# Side-chain swaps in a nanobody against a Leeuwenhoekiella toxin

The target is a toxin from Leeuwenhoekiella nanhaiensis.

Target sequence: MRVKSALRKIRSVKMLSIQISREAESDLEDISFYTHLEWGERQAEKYLNDLLSCLNLLAKNPLIGQDMSVIQNDLRMFPFKSHYLFFIPKKKSILIVRILGQQMDFEAHL

Starting nanobody, numbered sequentially along the chain: QVQLVETGGGLVQPGGSLRLSCTASGFTISDNIMTWYRQAPGKQRELVAVIGPDGSFINYTDSVRGRFTISRDNTKNMVYLQMNSLKPEDTAVYYCNVADDDSWGQGTQVTVSS

The two are predicted to dock like this:
């Protein structure tokens, strides 16, 4: 319930200056499920609310994070808790490409 | 009254170091993502560094990565920016803030000049 509310808030910012890829939408659903399972509802909601704050920060400051253009043109990466946010700055928005766990071989999933 | 006060700026030679402090009052920073921004004359304010509530994530803009270190002490309600290997292009007024907030304090002036 609280986790679903936090996820809804993240999806609502996508309408203004944040675009979320189909794959990143699936990543968010997985994060929502596994953070709730592992840490419980309160901690999962905090994780997702902090993620929302970071997405808003990235939208306003798209050059923060690390340059990952060696992997894909214009790609940037933002380490966020136990995940990496992979994104591409656009003229008036950012595109969230993937949200991958830090233990994953992220090159295989990009 | 909610307030963030930046201190620690000054005049320093290229290659020098400064440590900026940000003291919060009227609220606790414990649950907040904290940021440092800077604004050079004639330029827009730009994000320099960000730190998560528990310090679990930290990021920098490319121009300062490897030279600047953001940190926090939640028990003192403070945020810091250690600036090493300073360059003339780091000259700016530096501001701390809560992430995604449009209210700004007075900032602290950093001037890097030989």
């Amino acid at each position: 319930m609280r986790v679903k509310s936090a996820l809804r808030k993240i999806r609502s910012v996508k309408m203004l200056s944040i675009q979320i890829s189909r794959e990143a939408e699936s990543d968010l659903e997985d994060i929502s499920f596994y953070t709730h399972l592992e840490w419980g509802e309160r901690q999962a909601e905090k994780y997702l609310n902090d993620l929302l704050s970071c997405l808003n920060l990235l939208a306003k400051n798209p050059l923060i994070g690390q340059d990952m253009s060696v992997i894909q043109n214009d790609l940037r990466m933002f380490p966020f808790k136990s995940h990496y946010l992979f994104f591409i700055p656009k003229k008036k928005s950012i595109l969230i490409v993937r949200i991958l766990g830090q233990q994953m071989d992220f090159e295989a999933h990009l | 009254q909610v307030q963030l006060v930046e201190t620690g700026g000054g005049l320093v030679q290229p290659g020098g170091s400064l440590r900026l402090s940000c003291t919060a009052s009227g609220f606790t920073i414990s649950d907040n993502i904290m940021t440092w921004y800077r604004q050079a004359p004639g330029k827009q304010r730009e994000l320099v560094a960000v730190i998560g509530p528990d310090g679990s994530f930290i990021n920098y803009t490319d121009s300062v990565r490897g030279r600047f270190t953001i940190s926090r002490d939640n028990t003192k309600n403070m945020v810091y920016l250690q600036m090493n290997s300073l360059k003339p292009e780091d000259t700016a007024v530096y501001y701390c803030n809560v992430a995604d907030d449009d209210s700004w304090g007075q900032g602290t002036q950093v001037t890097v000049s030989s």

All structures and outcomes here are computed predictions, and none has been confirmed by experiment.

## Trial 1

With T35A+F57Y, in the nanobody's CDR1 and CDR2, the modelled interaction gets much weaker. T35 rests against target L57, a contact the shorter alanine does not hold. Binder F57 lies against target C54, F78, F80 and K81, and tyrosine keeps all but C54. Hydrogen bonds to target N61, P79 and G65 also go, while one forms to I64. Either swap could be responsible, and the starting design stays.

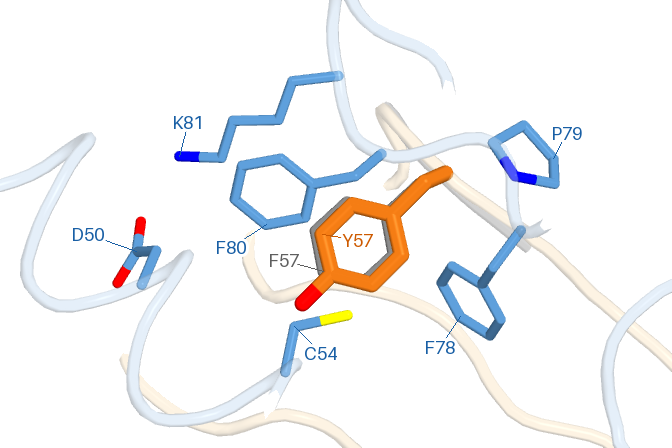
F57Y near target C54, F78, F80 and K81, with the old side chain gray, the new one orange and target residues blue. Dashes in these pictures mark polar contacts in a single prediction; the text counts only contacts that most of the models share.

## Trial 2

N59V, in CDR2, is predicted to strengthen binding. The asparagine lies on target F78 and hydrogen-bonds to the backbone of P79. Valine gives up that bond but packs against both residues, and binder I33 now meets target D50. This nonpolar patch probably suits a small hydrocarbon better than an amide. The variant becomes the best design so far.

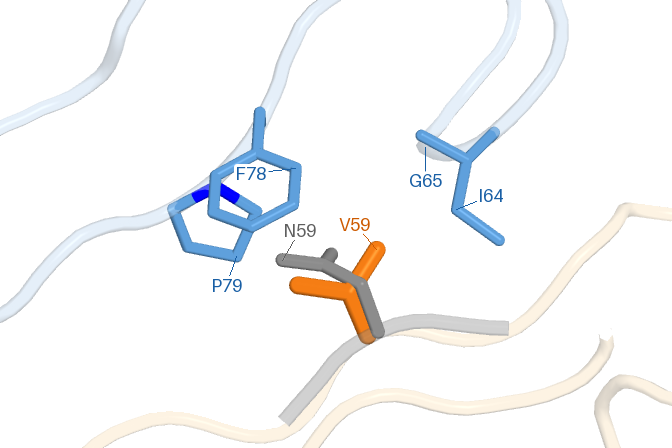
N59V beside target I64, G65, F78 and P79.

## Trial 3

D31E, in CDR1, leaves predicted binding about the same. The aspartate only grazes target K46, whereas the longer glutamate packs against it and forms a salt bridge. An ion pair between flexible side chains may barely repay the cost of ordering them and displacing water. D31 stays.

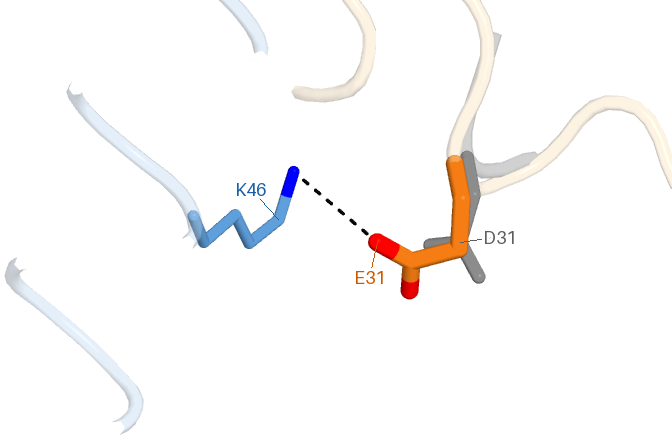
D31E and target K46.

## Trial 4

F57Y on its own gives a large predicted loss against the best design so far. The tyrosine leaves target C54, F80 and K81, lying instead on F78 and P79 and hydrogen-bonding to the backbone of I64 and Q66. Binder I33 also loses target D50. The hydroxyl seems poorly accommodated where the phenylalanine sits, and its new bonds do not compensate.

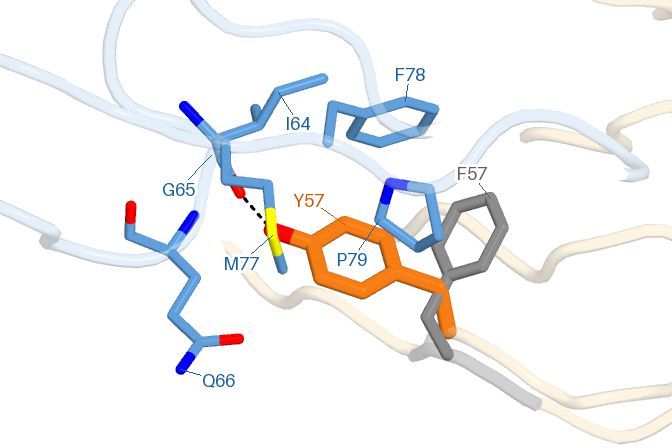
F57Y near target I64, Q66, F78 and P79, with the old binder laid onto the new pose.

## Trial 5

V50L+D100Y, in CDR2 and CDR3, makes a far poorer predicted binder. Binder V50 normally touches target L57, while D100 hydrogen-bonds to target N56 and forms a salt bridge with K60. The variant has no reliable pose, so its contacts cannot be read. Both side chains grow, and crowding at either is plausible.

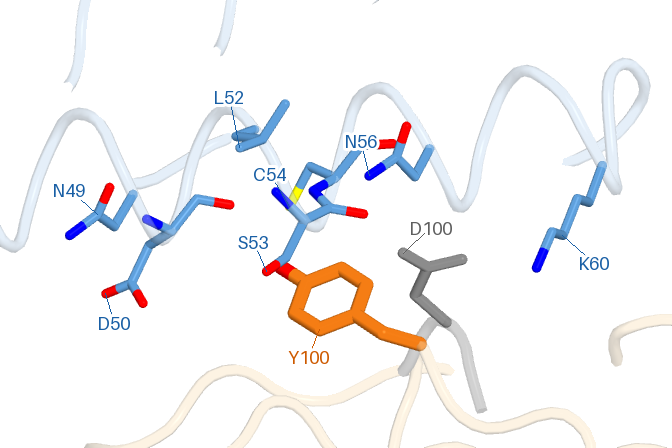
D100Y near target S53, N56 and K60, with the variant laid onto the earlier design's pose.

## Trial 6

F57L is predicted to weaken binding sharply, and the nanobody can no longer be placed with confidence. Leucine is still hydrophobic, but it lacks the broad, flat ring that spans target C54, F78, F80 and K81. This suggests the site needs a particular shape as well as nonpolar character.

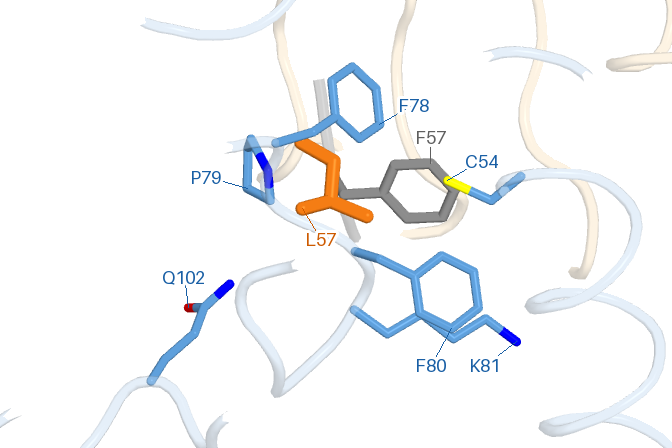
F57L beside target C54, F78, F80 and K81.

## Trial 7

With D100Y alone, the modelled interaction again gets much weaker. No trustworthy pose emerges, so this swap is enough to unsettle the complex without V50L. A large ring replaces the compact carboxylate that meets target N56 and K60, and it may fit poorly against this helix.

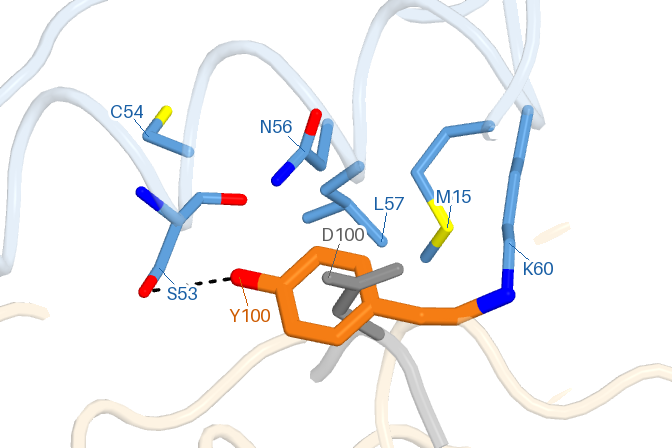
D100Y near target S53, N56, L57 and K60.

## Trial 8

S56N+F57Y, both in CDR2, is predicted to bind far more weakly. Binder S56 only brushes target K81, and the asparagine finds no lasting partner. The pose shifts, the tyrosine keeps only target F78, and the salt bridge from binder D62 to target R76 is lost. F57Y is already costly alone, so the most we can say of S56N is that it offers no rescue.

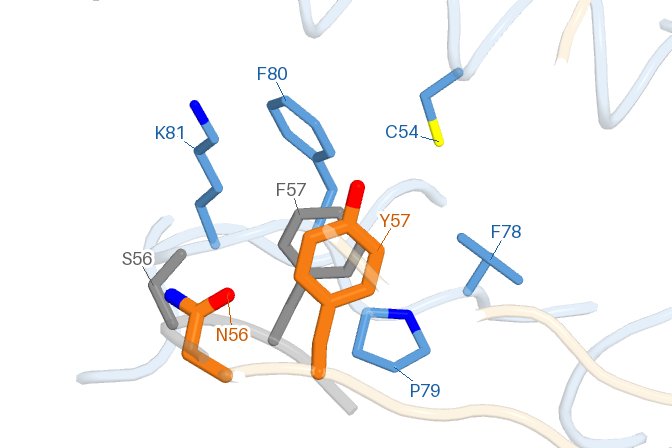
S56N+F57Y near target C54, F78, F80 and K81.

## Trial 9

F57M brings a predicted loss, though a milder one than tyrosine or leucine. Methionine keeps target F80 and K81 but lets go of C54 and F78, and binder I33 and T35 lose their hold on the target helix. A flexible nonpolar chain can apparently fill part of the ring's space. F57 stays.

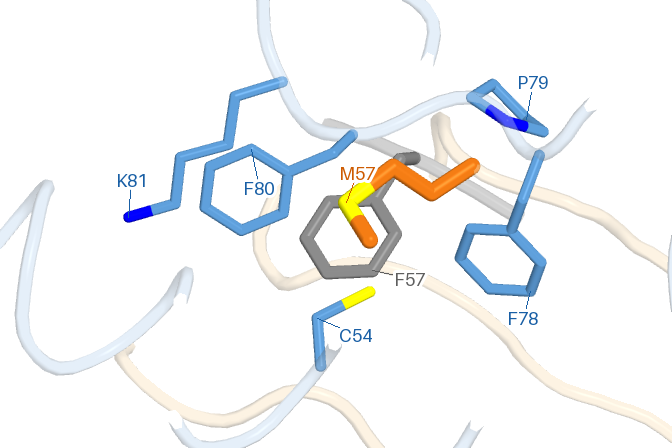
F57M beside target C54, F78, F80 and K81.

## Trial 10

S56A is predicted to weaken binding greatly. Serine and alanine both just skim target K81, and the only other change is an added contact between binder V59 and target I64. The contacts do not explain this result. The serine hydroxyl might help shape CDR2, but that is conjecture.

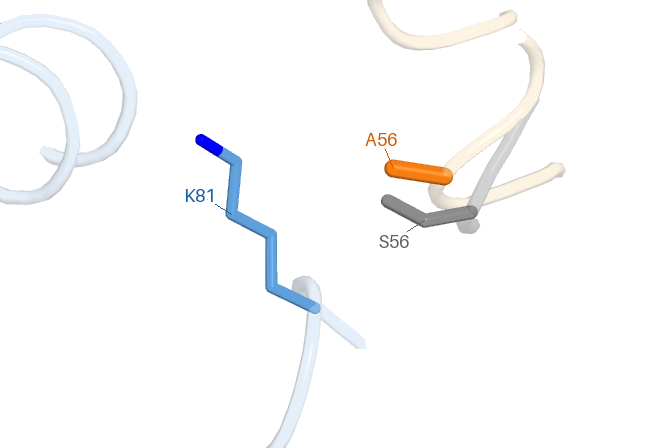
S56A and target K81.

## Trial 11

V59I+A99V, in CDR2 and CDR3, yields a much poorer predicted binder. Isoleucine covers target F78 and P79 as valine does, and V99 adds target S53 to the alanine's contact with L57. However, binder T35 loses target L57, and framework D62 and R65 lose their bonds to target R76 and G65. Extra bulk at either position may push the surfaces apart elsewhere.

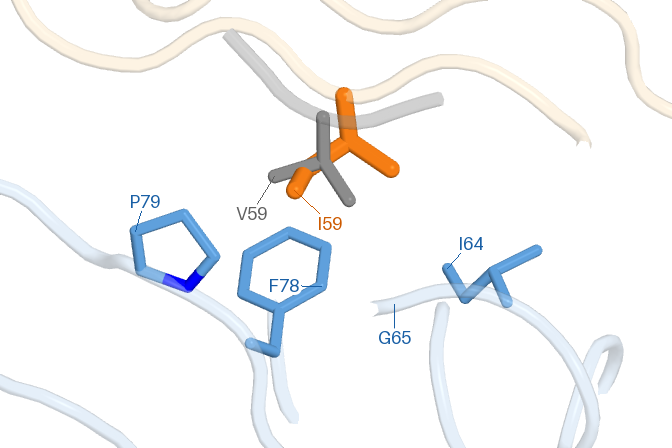
V59I beside target I64, G65, F78 and P79.

## Trial 12

P53A, in CDR2, is predicted to bind more weakly than the best design so far. The proline makes only glancing contact with target K46 and D50, and alanine makes none consistently. So little surface is involved that the proline's value may lie in stiffening the loop that carries F57.

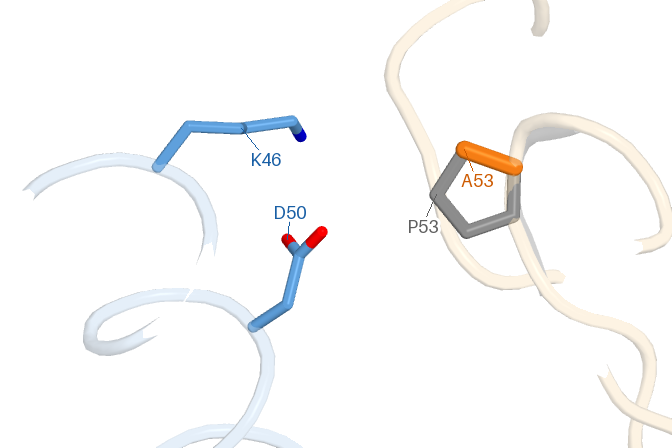
P53A near target K46 and D50.

## Trial 13

D100F produces a large predicted loss. The ring lies on target S53 and the residue's backbone hydrogen-bonds to K60, but the salt bridge and the bond to N56 disappear. Binder I33, T35 and F57 also lose target D50, L57 and C54, respectively. Taken with D100Y, this suggests that an aromatic here disturbs the fit along the helix.

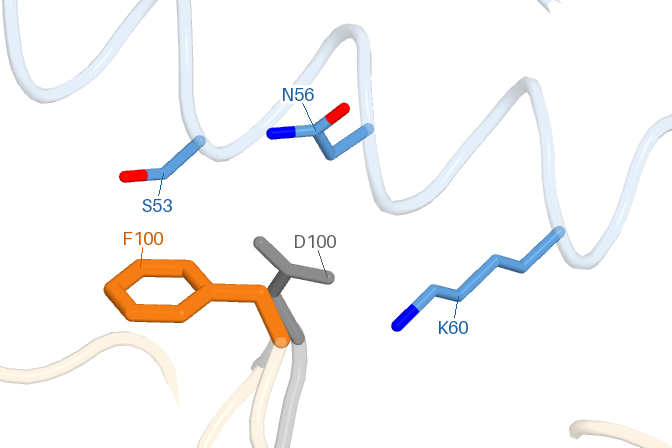
D100F beside target S53, N56 and K60.

## Trial 14

With D31F, the modelled interaction gets weaker. In place of the aspartate's faint touch on target K46 there is a hydrogen bond from the binder's backbone, which needs no phenylalanine. The ring finds nothing to pack against and is probably left in solvent. D31 is kept.

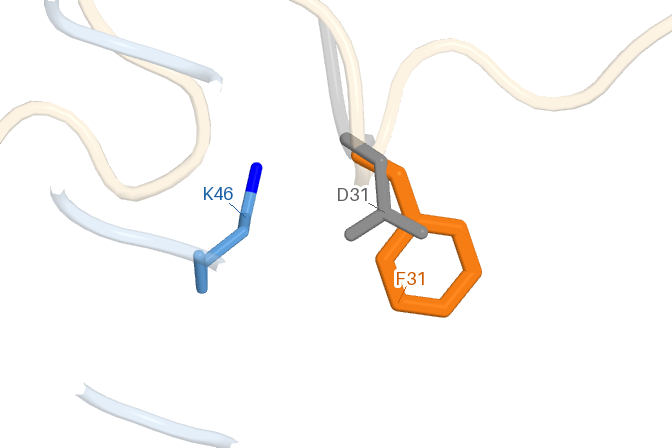
D31F and target K46.

## Trial 15

F57S+V59P is predicted to bind much more weakly, with no dependable pose. Serine is too small to span the target surface from C54 to K81, while proline could distort the backbone that holds binder position 59 over target F78 and P79. Their effects cannot be separated.

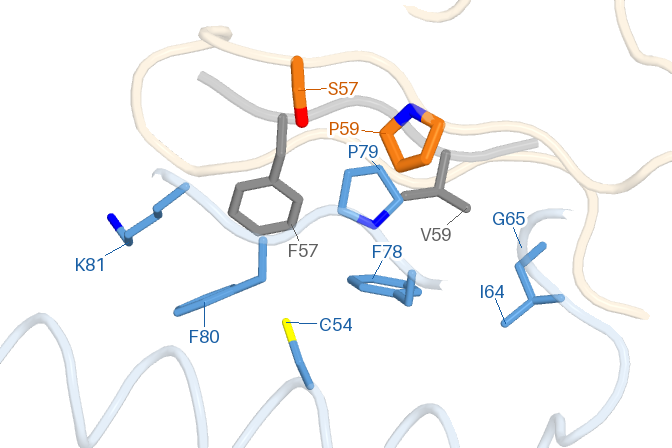
F57S+V59P near target C54, F78, P79 and F80, with the variant laid onto the earlier design's pose.

## Trial 16

I58M+D100N, in CDR2 and CDR3, gives a predicted gain. Methionine, like isoleucine, scarcely reaches target P79, though neighbouring F57 now packs on it. N100 trades the aspartate's links to target N56 and K60 for a hydrogen bond to the backbone of S53 and packing on L57.

The salt bridge is therefore dispensable in this combination, and a neutral amide may sit more comfortably near the leucine. Neither swap is tested alone, so neither can take the credit. Both join N59V in the best design so far.

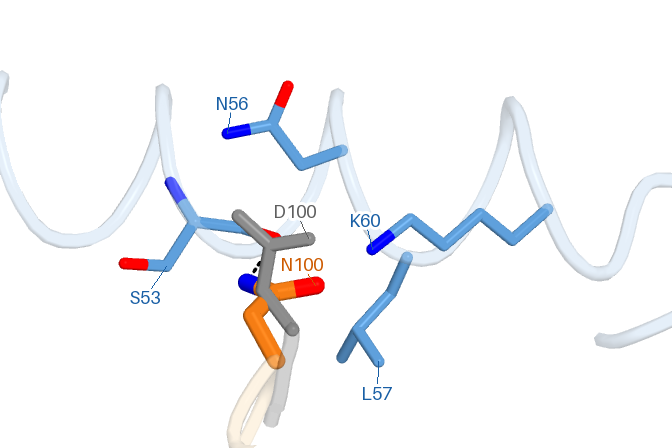
D100N beside target S53, N56, L57 and K60.

## Trial 17

V50L+F57L is predicted to weaken binding severely, leaving the pose unresolved. The swaps enlarge the valine that meets target L57 and remove the ring that covers target C54 and F78 through K81. F57L alone is similarly damaging in trial 6, so the role of V50L remains open.

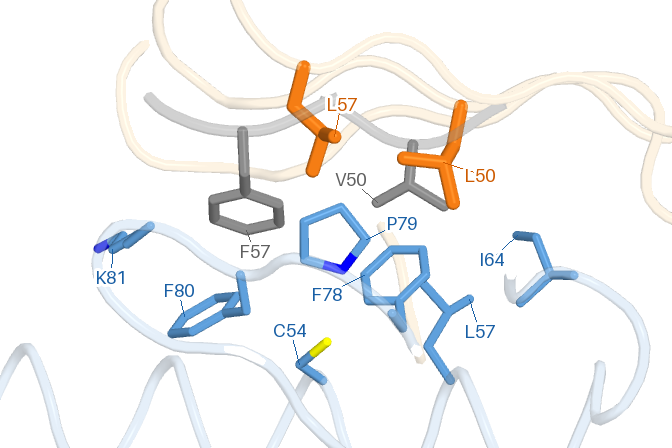
V50L+F57L near target C54, L57, F78 and F80.

## Trial 18

P53A+V59D makes a poorer predicted binder. The alanine drops the proline's light contacts with target K46, D50 and K81. The aspartate keeps target F78 and P79 and adds G65, but puts a charge on a largely nonpolar patch, and binder R65 comes close to the like-charged target R76. Since P53A is unfavorable alone in trial 12, V59D need not be the cause.

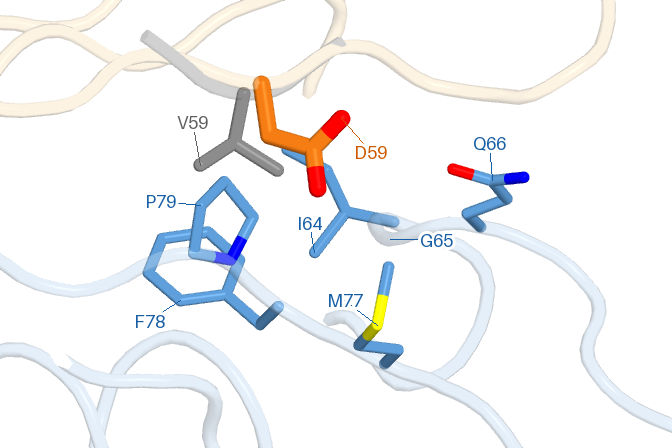
V59D beside target I64, G65, F78 and P79.

## Trial 19

With I33L+F57R, in CDR1 and CDR2, the modelled interaction gets far weaker, and no convincing pose is found. The leucine reshapes the side chain that touches target D50. Arginine brings a positive charge to a mostly hydrophobic site next to target K81, which is the likelier problem, although neither swap is isolated.

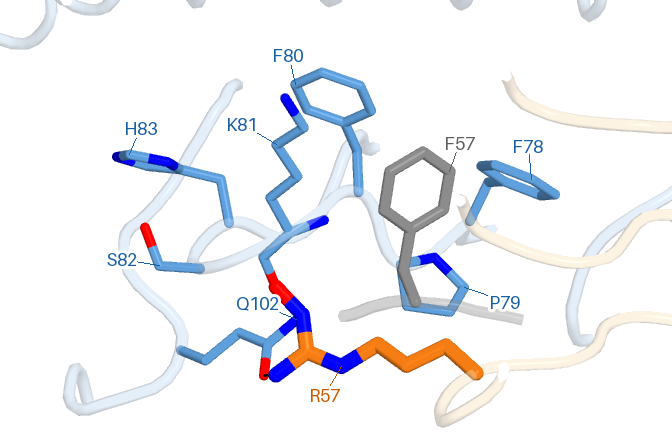
F57R near target F78, P79, F80 and K81.

## What this target wants from a binder

The overall best design comes from trial 16 and carries I58M+N59V+D100N. It is predicted to bind far more tightly than the starting nanobody, with a confidently modelled interface.

Final sequence: QVQLVETGGGLVQPGGSLRLSCTASGFTISDNIMTWYRQAPGKQRELVAVIGPDGSFMVYTDSVRGRFTISRDNTKNMVYLQMNSLKPEDTAVYYCNVANDDSWGQGTQVTVSS

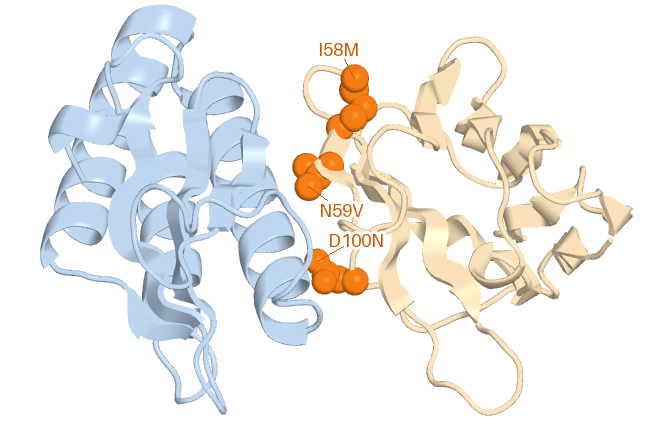
The whole final complex, with the target pale blue, the binder pale orange and side chains that differ from the start as orange spheres.

The predictions favor a close nonpolar fit to the target strand around F78 and the helix beside it. Binder position 57 wants phenylalanine, spanning target C54 and F78 through K81, and tyrosine, leucine and methionine each fall short. At binder position 59, a compact valine on target F78 and P79 is preferred to the original asparagine.

Along the helix, binder T35, V50 and A99 gather around target L57, and I33 meets D50. Binder position 100 favors a small polar side chain, with asparagine doing best in the company of M58. The framework completes the interface: L47 lies on target N61 and I64, Y60 and R65 hydrogen-bond to the backbone of G65, and D62 pairs with R76.

The predictions argue against aromatics at binder positions 31 and 100, and against trimming P53 or S56 to alanine, however little they touch the target. Enlarging binder positions 50, 59 or 99 also looks risky, though the evidence comes only from paired swaps. An added salt bridge or hydrogen bond need not improve predicted binding, and keeping the packing around F57 appears to matter more.